# Redesigning a minibinder against an alphaproteobacterial lipoprotein

The target is a lipoprotein from Alphaproteobacteria: MRRASLALLLLLAACSRPAPEAGQGDADNPLEMAARERGVVRPEAADLTGAYERRHDIGRDAMCVVPDGAGRWRFALTAAYGPGLTCEAQGKVTRDGDGWRLDFAGAEGCSALVREEEDELRLPGSLPSQCDNLCPARASLSGLRLPRASWSEADAKGLQMKGDDGNMTRPCDT

The starting design is an 81-residue helical minibinder: DDDDDERAFERALRRLKRRIARLRKRAKREGRKATPDEWVDVLEEVNRELARELRRRGRLSNLLRYPKRLFREVRSEYLAQ

Co-folded model of the target and the binder:
């Protein structure tokens, strides 16, 4: 009889949810209210439209996203893995539940579910095998982290990326 | 190059603190407190200057992060007065 009580207690513990993290935006703070009303600090973007960039020891990762029809966007990205070793990708973006789906052009069945958390996009740590040929050598977009640099369509269109040929282009300005 | 971005941020923060100090001194001379909108005006001005510097250098990675950091400094000073 006592074993059923233990199982019930374990189930209750398994249903625990993390407490909401302390947010910004104290309602008694007039400065916070004014800053939000004027858009000086935005807690969240409405969609992925914008420019994303990360500099690191090996080089630069960059992504742009622009609208491409109703409820659709297109993206282009580059990621650096070493001298002469870059991954270039592009494709479509659609809303998928609470997140976003990237569908990679030229790789049927290669898609990734991404979320923007704290102004940073994160690709999943595991990508479908259809993505195996997106990047040269053993490079992969798995776990790529892309901080948002701007929510502006104009900045996304102006974002320059260096391709495999070394030429700078604006892949979202087409 | 992260170091260059942090130096630009530190310059912007010094400008911000100087301009907030001038704003508060002016408001005190006028027998009032500076309004939240006046504080935000100063922050917007500094943010625009910092954004221009980062864009001119082609450094976009901190265009959202640095305004948030500057706002935290302003908020801290606003609450302390």
């Amino acid at each position: 009889m006592r074993r059923a009580s233990l199982a019930l207690l374990l189930l209750l513990a398994a249903c625990s949810r993390p407490a909401p993290e302390a947010g910004q935006g104290d309602a008694d703070n007039p400065l916070e209210m004014a800053a939000r009303e004027r858009g000086v600090v935005r807690p969240e973007a409405a969609d992925l439209t914008g420019a994303y960039e990360r500099r690191h020891d090996i080089g630069r990762d960059a992504m742009c996203v622009v609208p491409d029809g109703a409820g659709r966007w297109r993206f282009a990205l580059t990621a650096a893995y070493g001298p002469g070793l870059t991954c270039e990708a592009q494709g479509k973006v659609t809303r998928d539940g609470d997140g976003w789906r990237l569908d990679f052009a030229g790789a049927e069945g290669c898609s990734a579910l991404v979320r923007e958390e704290e102004d940073e996009l994160r690709l999943p740590g595991s990508l479908p095998s259809q993505c195996d040929n997106l990047c040269p050598a053993r490079a992969s977009l798995s776990g790529l982290r892309l901080p948002r640099a701007s929510w502006s369509e104009a900045d996304a269109k102006g974002l320059q990326m260096k391709g495999d040929d070394g030429n700078m282009t604006r892949p979202c300005d087409t | 190059d992260d170091d260059d971005d942090e130096r630009a941020f530190e310059r912007a923060l010094r400008r911000l603190k100087r301009r907030i100090a001038r704003l508060r001194k002016r408001a005190k001379r006028e027998g009032r407190k500076a309004t939240p909108d006046e504080w935000v005006d100063v922050l917007e001005e500094v943010n625009r200057e910092l954004a221009r510097e980062l864009r001119r250098r082609g450094r976009l990675s901190n265009l959202l992060r640095y305004p948030k950091r500057l706002f935290r400094e302003v908020r801290s000073e606003y609450l302390a007065q």

All structures and binding outcomes here are computed, and none has been measured.

The binder's second helix lies against target P30, L31, A34, A35 and V40, while its D37, D41 and E44 form salt bridges with target R38. Further along, binder R55 pairs with target D155, and the following loop hydrogen bonds to a target strand. In the third helix, L64 rests on target residues 148 to 151, F71 and Y78 cover target L31, and K68 and R75 pair with target D119 and E32, respectively.

Each variant is built from the current lead, initially this design, and compared with it. Changes come in pairs, so their separate effects can only be inferred.

## S to G at position 61, L to V at position 64

Applied to the starting design, these changes are predicted to favor binding. The binder shifts, and G61 gives up the hydrogen bond that serine made to target E53. V64 keeps contact with target R148 and A149, trading S150 and W151 for D119. Smaller residues may let the binder settle more comfortably here. This variant becomes the current lead.

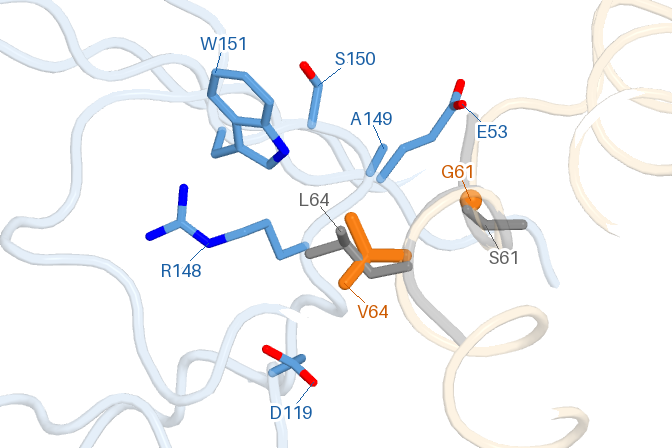
L to V at position 64 and S to G at position 61 near target E53, D119 and residues 148 to 151, with old side chains gray, new ones orange and target residues blue. These views use one predicted model apiece and draw its polar contacts as dashes; some don't hold up in repeat predictions, and the text doesn't count them.

## E to Q at position 44, L to Y at position 60

These changes within the binding region have a neutral influence on predicted binding. The pose moves, and Q44 replaces the salt bridge to target R38 with hydrogen bonds, which may compensate. Y60, like leucine, only grazes target E53 and A149. The lead stands.

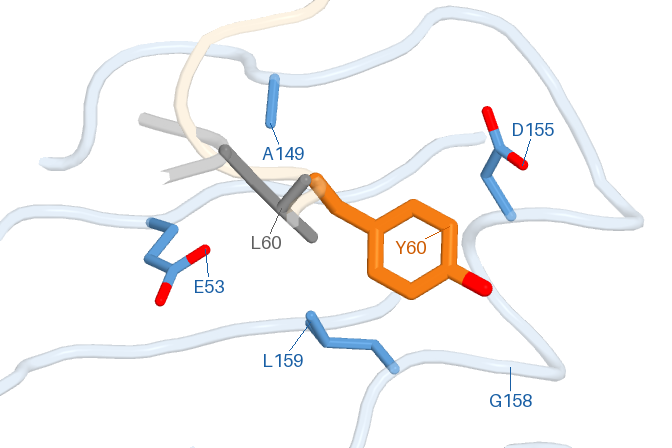
L to Y at position 60, with target E53, A149 and D155.

## D to R at position 2, R to N at position 75

With these changes, affinity is expected to stay put. In a shifted pose, N75 loses the salt bridge to target E32 but hydrogen bonds to N29 and touches L31, plausibly an even exchange. R2 merely brushes target R55. Neither change is kept.

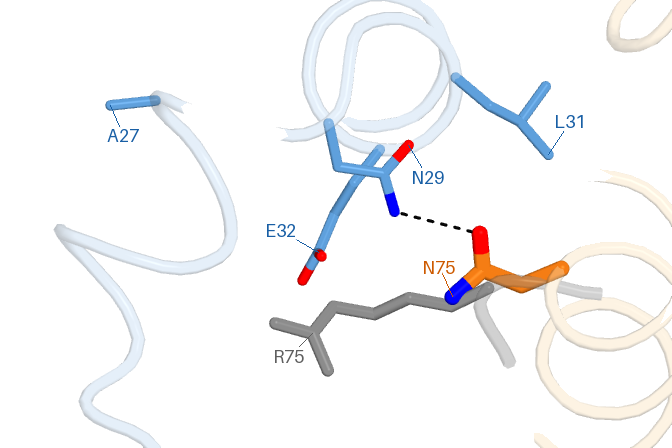
R to N at position 75, with target N29, L31 and E32.

## D to G at position 1, L to I at position 60

Predicted binding after these changes is greatly improved. Position 1 has no steady contact before or after, and I60 only skims target A51, A149 and L159. However, the binder moves so that its L63 and V64 both form backbone hydrogen bonds with target A149, and V64 regains S150. Isoleucine, branched close to the backbone, may shape the loop to permit this pairing. This variant takes the lead.

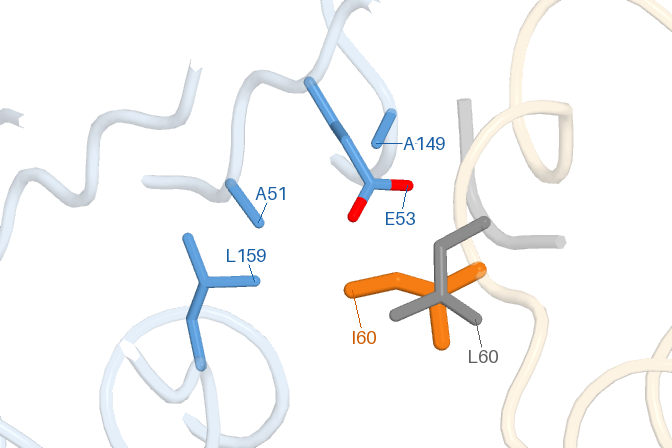
L to I at position 60, with target A51, E53, A149 and L159.

## E to R at position 10, V to I at position 64

Applied to the current lead, this pair strongly disfavors binding in the model. Position 10 stays clear of the target. I64 still meets target residues 148 to 151 but loses D119, and the backbone bonds from binder positions 63 and 64 to A149 disappear. One extra carbon may be enough to hold the backbones apart. The lead is unchanged.

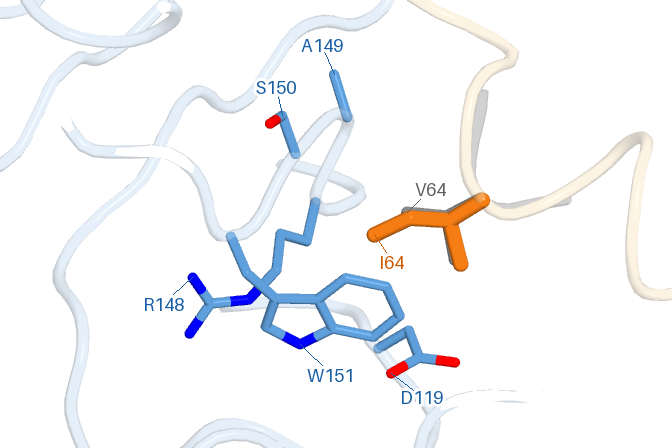
V to I at position 64, with target D119 and residues 148 to 151.

## V to L at position 40, Y to M at position 78

These interface changes are predicted to weigh heavily against binding. Binder L40 reaches target L31 but leaves target V40, and binder W39 loses L31. M78 still touches L31, although a flexible chain may cover it less well than a ring. Both changes are discarded.

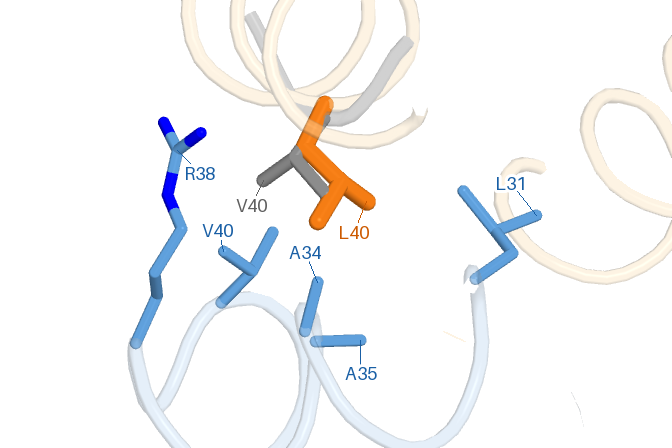
V to L at position 40, with target L31, A34, A35, R38 and V40.

## G to E at position 58, E to A at position 77

With these changes, affinity is expected to increase. E58 makes a glancing contact with target Q160 where glycine had nothing steady, and position 77 remains off the interface. Binder R75 gains contact with target L31. Alanine may stabilize the helix, but the contacts explain little. This variant becomes the lead, and in it I60 lies against target D155.

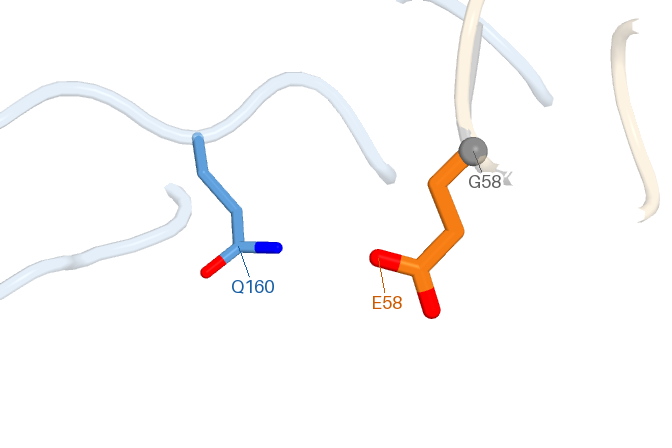
G to E at position 58 near target Q160, with the old binder overlaid on the new pose.

## I to F at position 60, G to Q at position 61

Modelled binding after these changes is reduced. F60 leaves target D155 for E53 and R55, while Q61 reaches P147, which glycine did not. The displaced binder gains salt bridges from E58 to target R55 and from R65 to target E120, but loses its backbone bonds to A149. The new charge pairs apparently cannot repay that loss, and the lead stays.

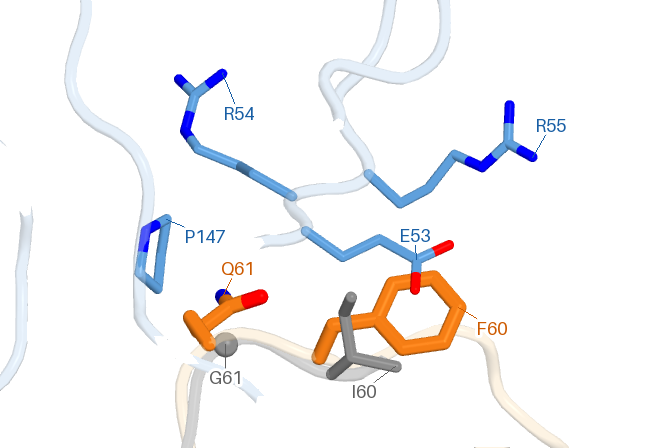
I to F at position 60 and G to Q at position 61 near target E53, R55 and P147, with the old binder overlaid on the new pose.

## D to Q at position 41, R to S at position 55

Applied to the current lead, these changes are predicted to disfavor binding strongly. Each removes a charge used in a salt bridge: D41 pairs with target R38, and binder R55 with target D155. The variant cannot be placed reliably, so its contacts are unknown and either loss could be responsible. It is set aside.

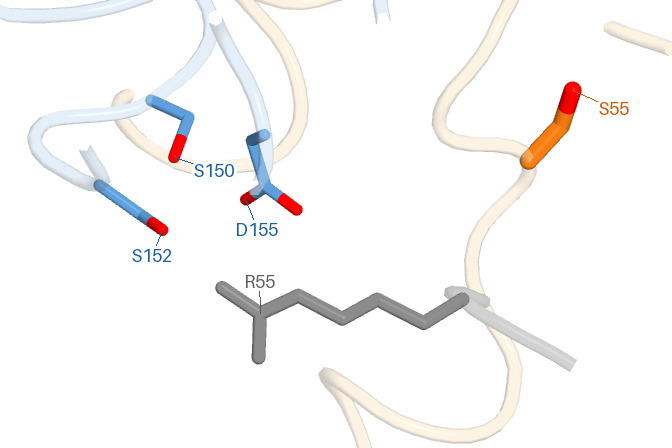
R to S at position 55 near target S150, S152 and D155, with the variant overlaid on the earlier design's pose.

## E to F at position 73, Y to L at position 78

This pair has a strongly unfavorable influence on predicted binding. Position 73 has no steady contact in either form, and L78 meets target L31 just as tyrosine does, so the contacts leave the drop unexplained. Together with the methionine variant, it hints that the ring at position 78 matters. The lead keeps Y78.

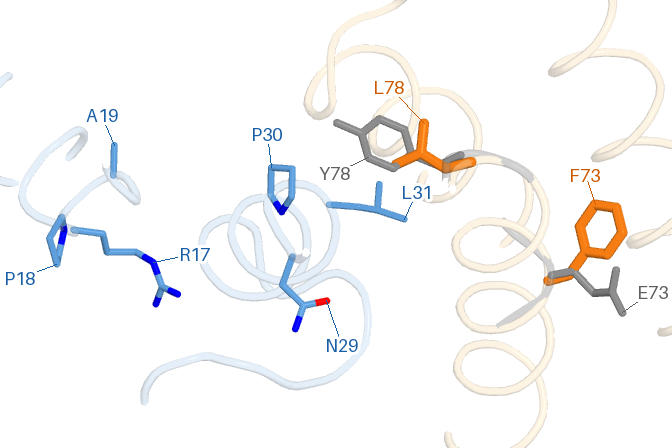
Y to L at position 78 and E to F at position 73, with target residues including N29, P30 and L31.

## P to I at position 36, D to K at position 41

With these changes, affinity is expected to fall sharply. I36 keeps target P30 and adds L31, but K41 replaces the salt bridge to target R38 with a faint contact between like charges. Binder D37 also loses its backbone hydrogen bond to R38, and binder V40 parts from target V40. The charge reversal is the likelier cause, and neither change is kept.

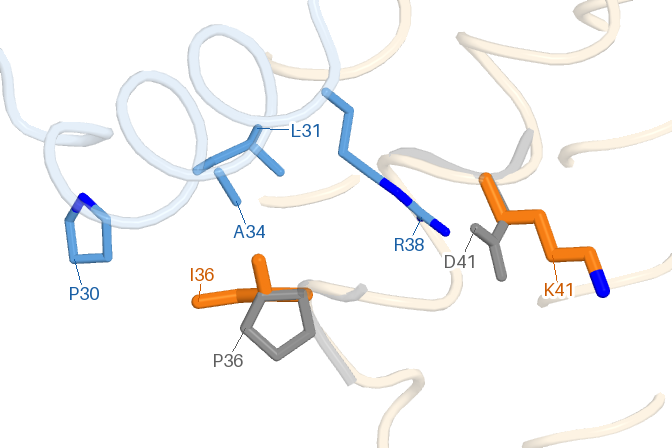
P to I at position 36 and D to K at position 41, with target P30, L31, A34 and R38.

## V to I at position 40, E to N at position 58

Predicted binding after these changes is much reduced. Like leucine, I40 gains target L31 at the expense of target V40, suggesting that this hollow best fits valine. N58 brushes target Q160 as glutamate does. Binder G61 gains a hydrogen bond to target E53, but I60 loses target D155 and L63 loses target S150. The lead stands.

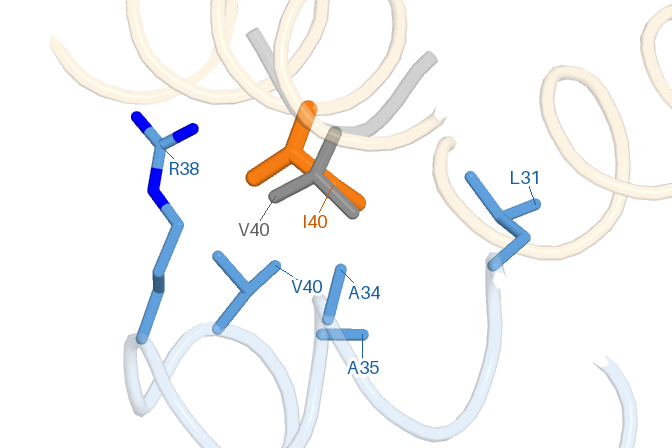
V to I at position 40, with target L31, A34, A35, R38 and V40.

## D to A at position 41, F to Y at position 71

Applied to the current lead, these changes disfavor binding in the model. A41 cannot form a salt bridge with target R38, and D37 again loses its backbone bond there. Y71 keeps the contacts of phenylalanine and adds a hydrogen bond to target E32, but binder R75 loses its bridge to that residue, perhaps through competition. The variant is dropped.

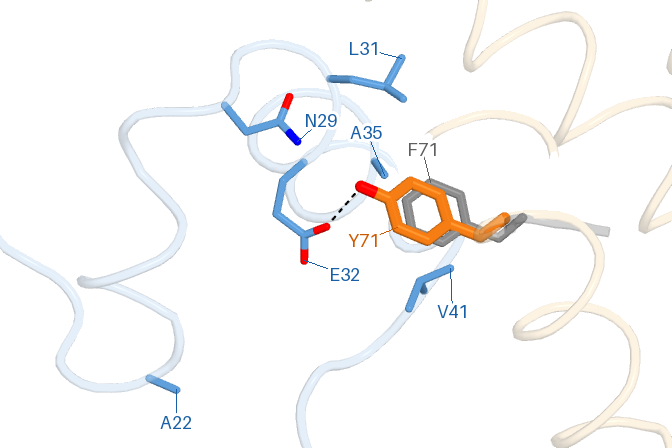
F to Y at position 71, with target L31, E32, A35 and V41.

## P to Q at position 36, I to V at position 60

These changes within the binding region are predicted to disfavor binding heavily. In the lead, P36 rests on target P30 and I60 on target D155. No trustworthy arrangement emerges for the variant, so the cause is uncertain. Glutamine gives up proline's rigidity, and valine may be too short to stand in for isoleucine. Neither is adopted.

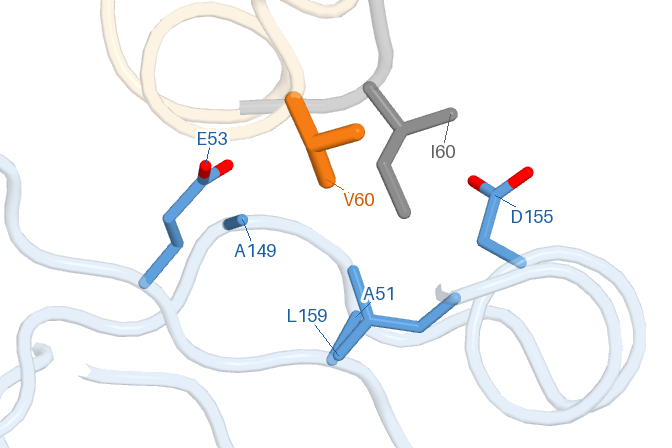
I to V at position 60, with target A51, E53, A149, D155 and L159.

## I to T at position 60, A to D at position 80

With these changes, affinity is expected to decrease markedly. Position 80 stays off the interface, while T60 leaves target D155 to hydrogen bond with E53. The binder shifts and makes new polar contacts, but loses the bridge from its R55 to D155 and the backbone bond from L63 to target A149. Branching alone seems insufficient at position 60, and the lead keeps isoleucine.

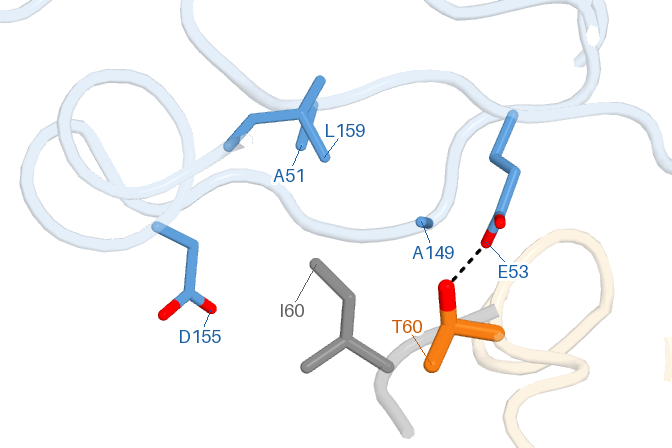
I to T at position 60, with target A51, E53, A149, D155 and L159.

## K to L at position 68, R to E at position 75

Modelled binding after these changes is greatly reduced. L68 exchanges the salt bridge with target D119 for nonpolar contact with V41. E75 hydrogen bonds to target N29, as asparagine did, but places a negative charge beside its former partner E32. The pose shifts and binder R55 loses target D155. Lost pairing and new repulsion probably combine, and the lead is retained.

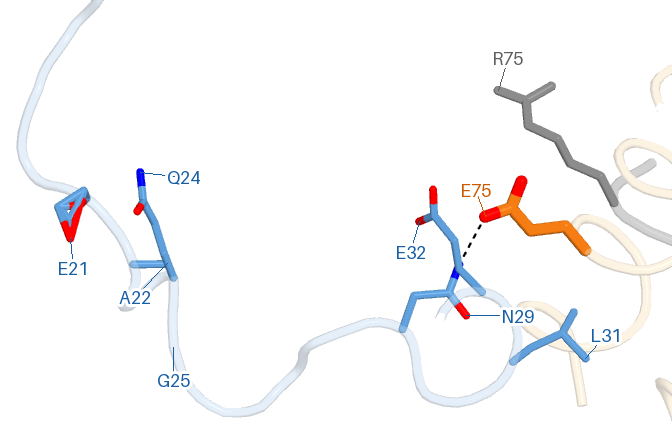
R to E at position 75, with target A22, N29, L31 and E32.

## The final design

The best design carries G1, E58, I60, G61, V64 and A77, and is predicted to bind far better than the start, with a confidently modelled interface.

Its sequence is: GDDDDERAFERALRRLKRRIARLRKRAKREGRKATPDEWVDVLEEVNRELARELRRRERIGNLVRYPKRLFREVRSAYLAQ

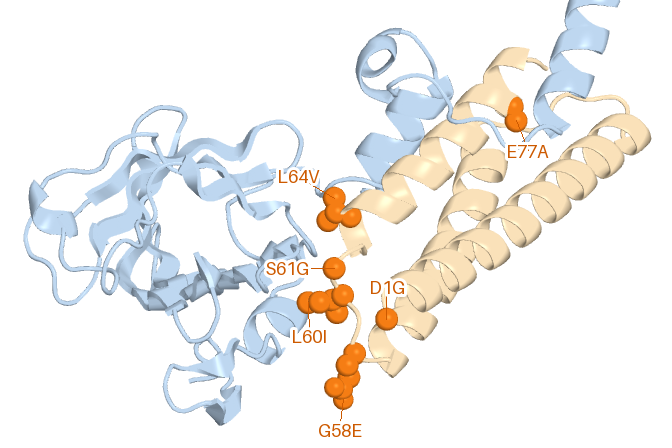
The final complex, with the target pale blue, the binder pale orange and side chains that differ from the start as orange spheres.

## What this target wants from a binder

The predictions favor close backbone pairing between binder positions 63 and 64 and target A149. It goes with isoleucine at 60, glycine at 61 and valine at 64. Once that pairing is in place, variants with an aromatic, shorter or polar residue at 60, or a larger one at 64, fare worse.

On the nonpolar patch around target L31, A35 and V40, the models prefer the binder's compact V40, its P36, and the rings of F71 and Y78. Enlarging position 40 or making position 78 aliphatic is best avoided.

Around these contacts, the predictions favor complementary charge: acidic D37 and D41 facing target R38, and basic residues at 55, 68 and 75 facing target D155, D119 and E32. Every variant lacking D41 fares worse. Neutral amides appear tolerable at 44 and 75, but putting a like charge beside target R38 or E32 accompanies large predicted losses.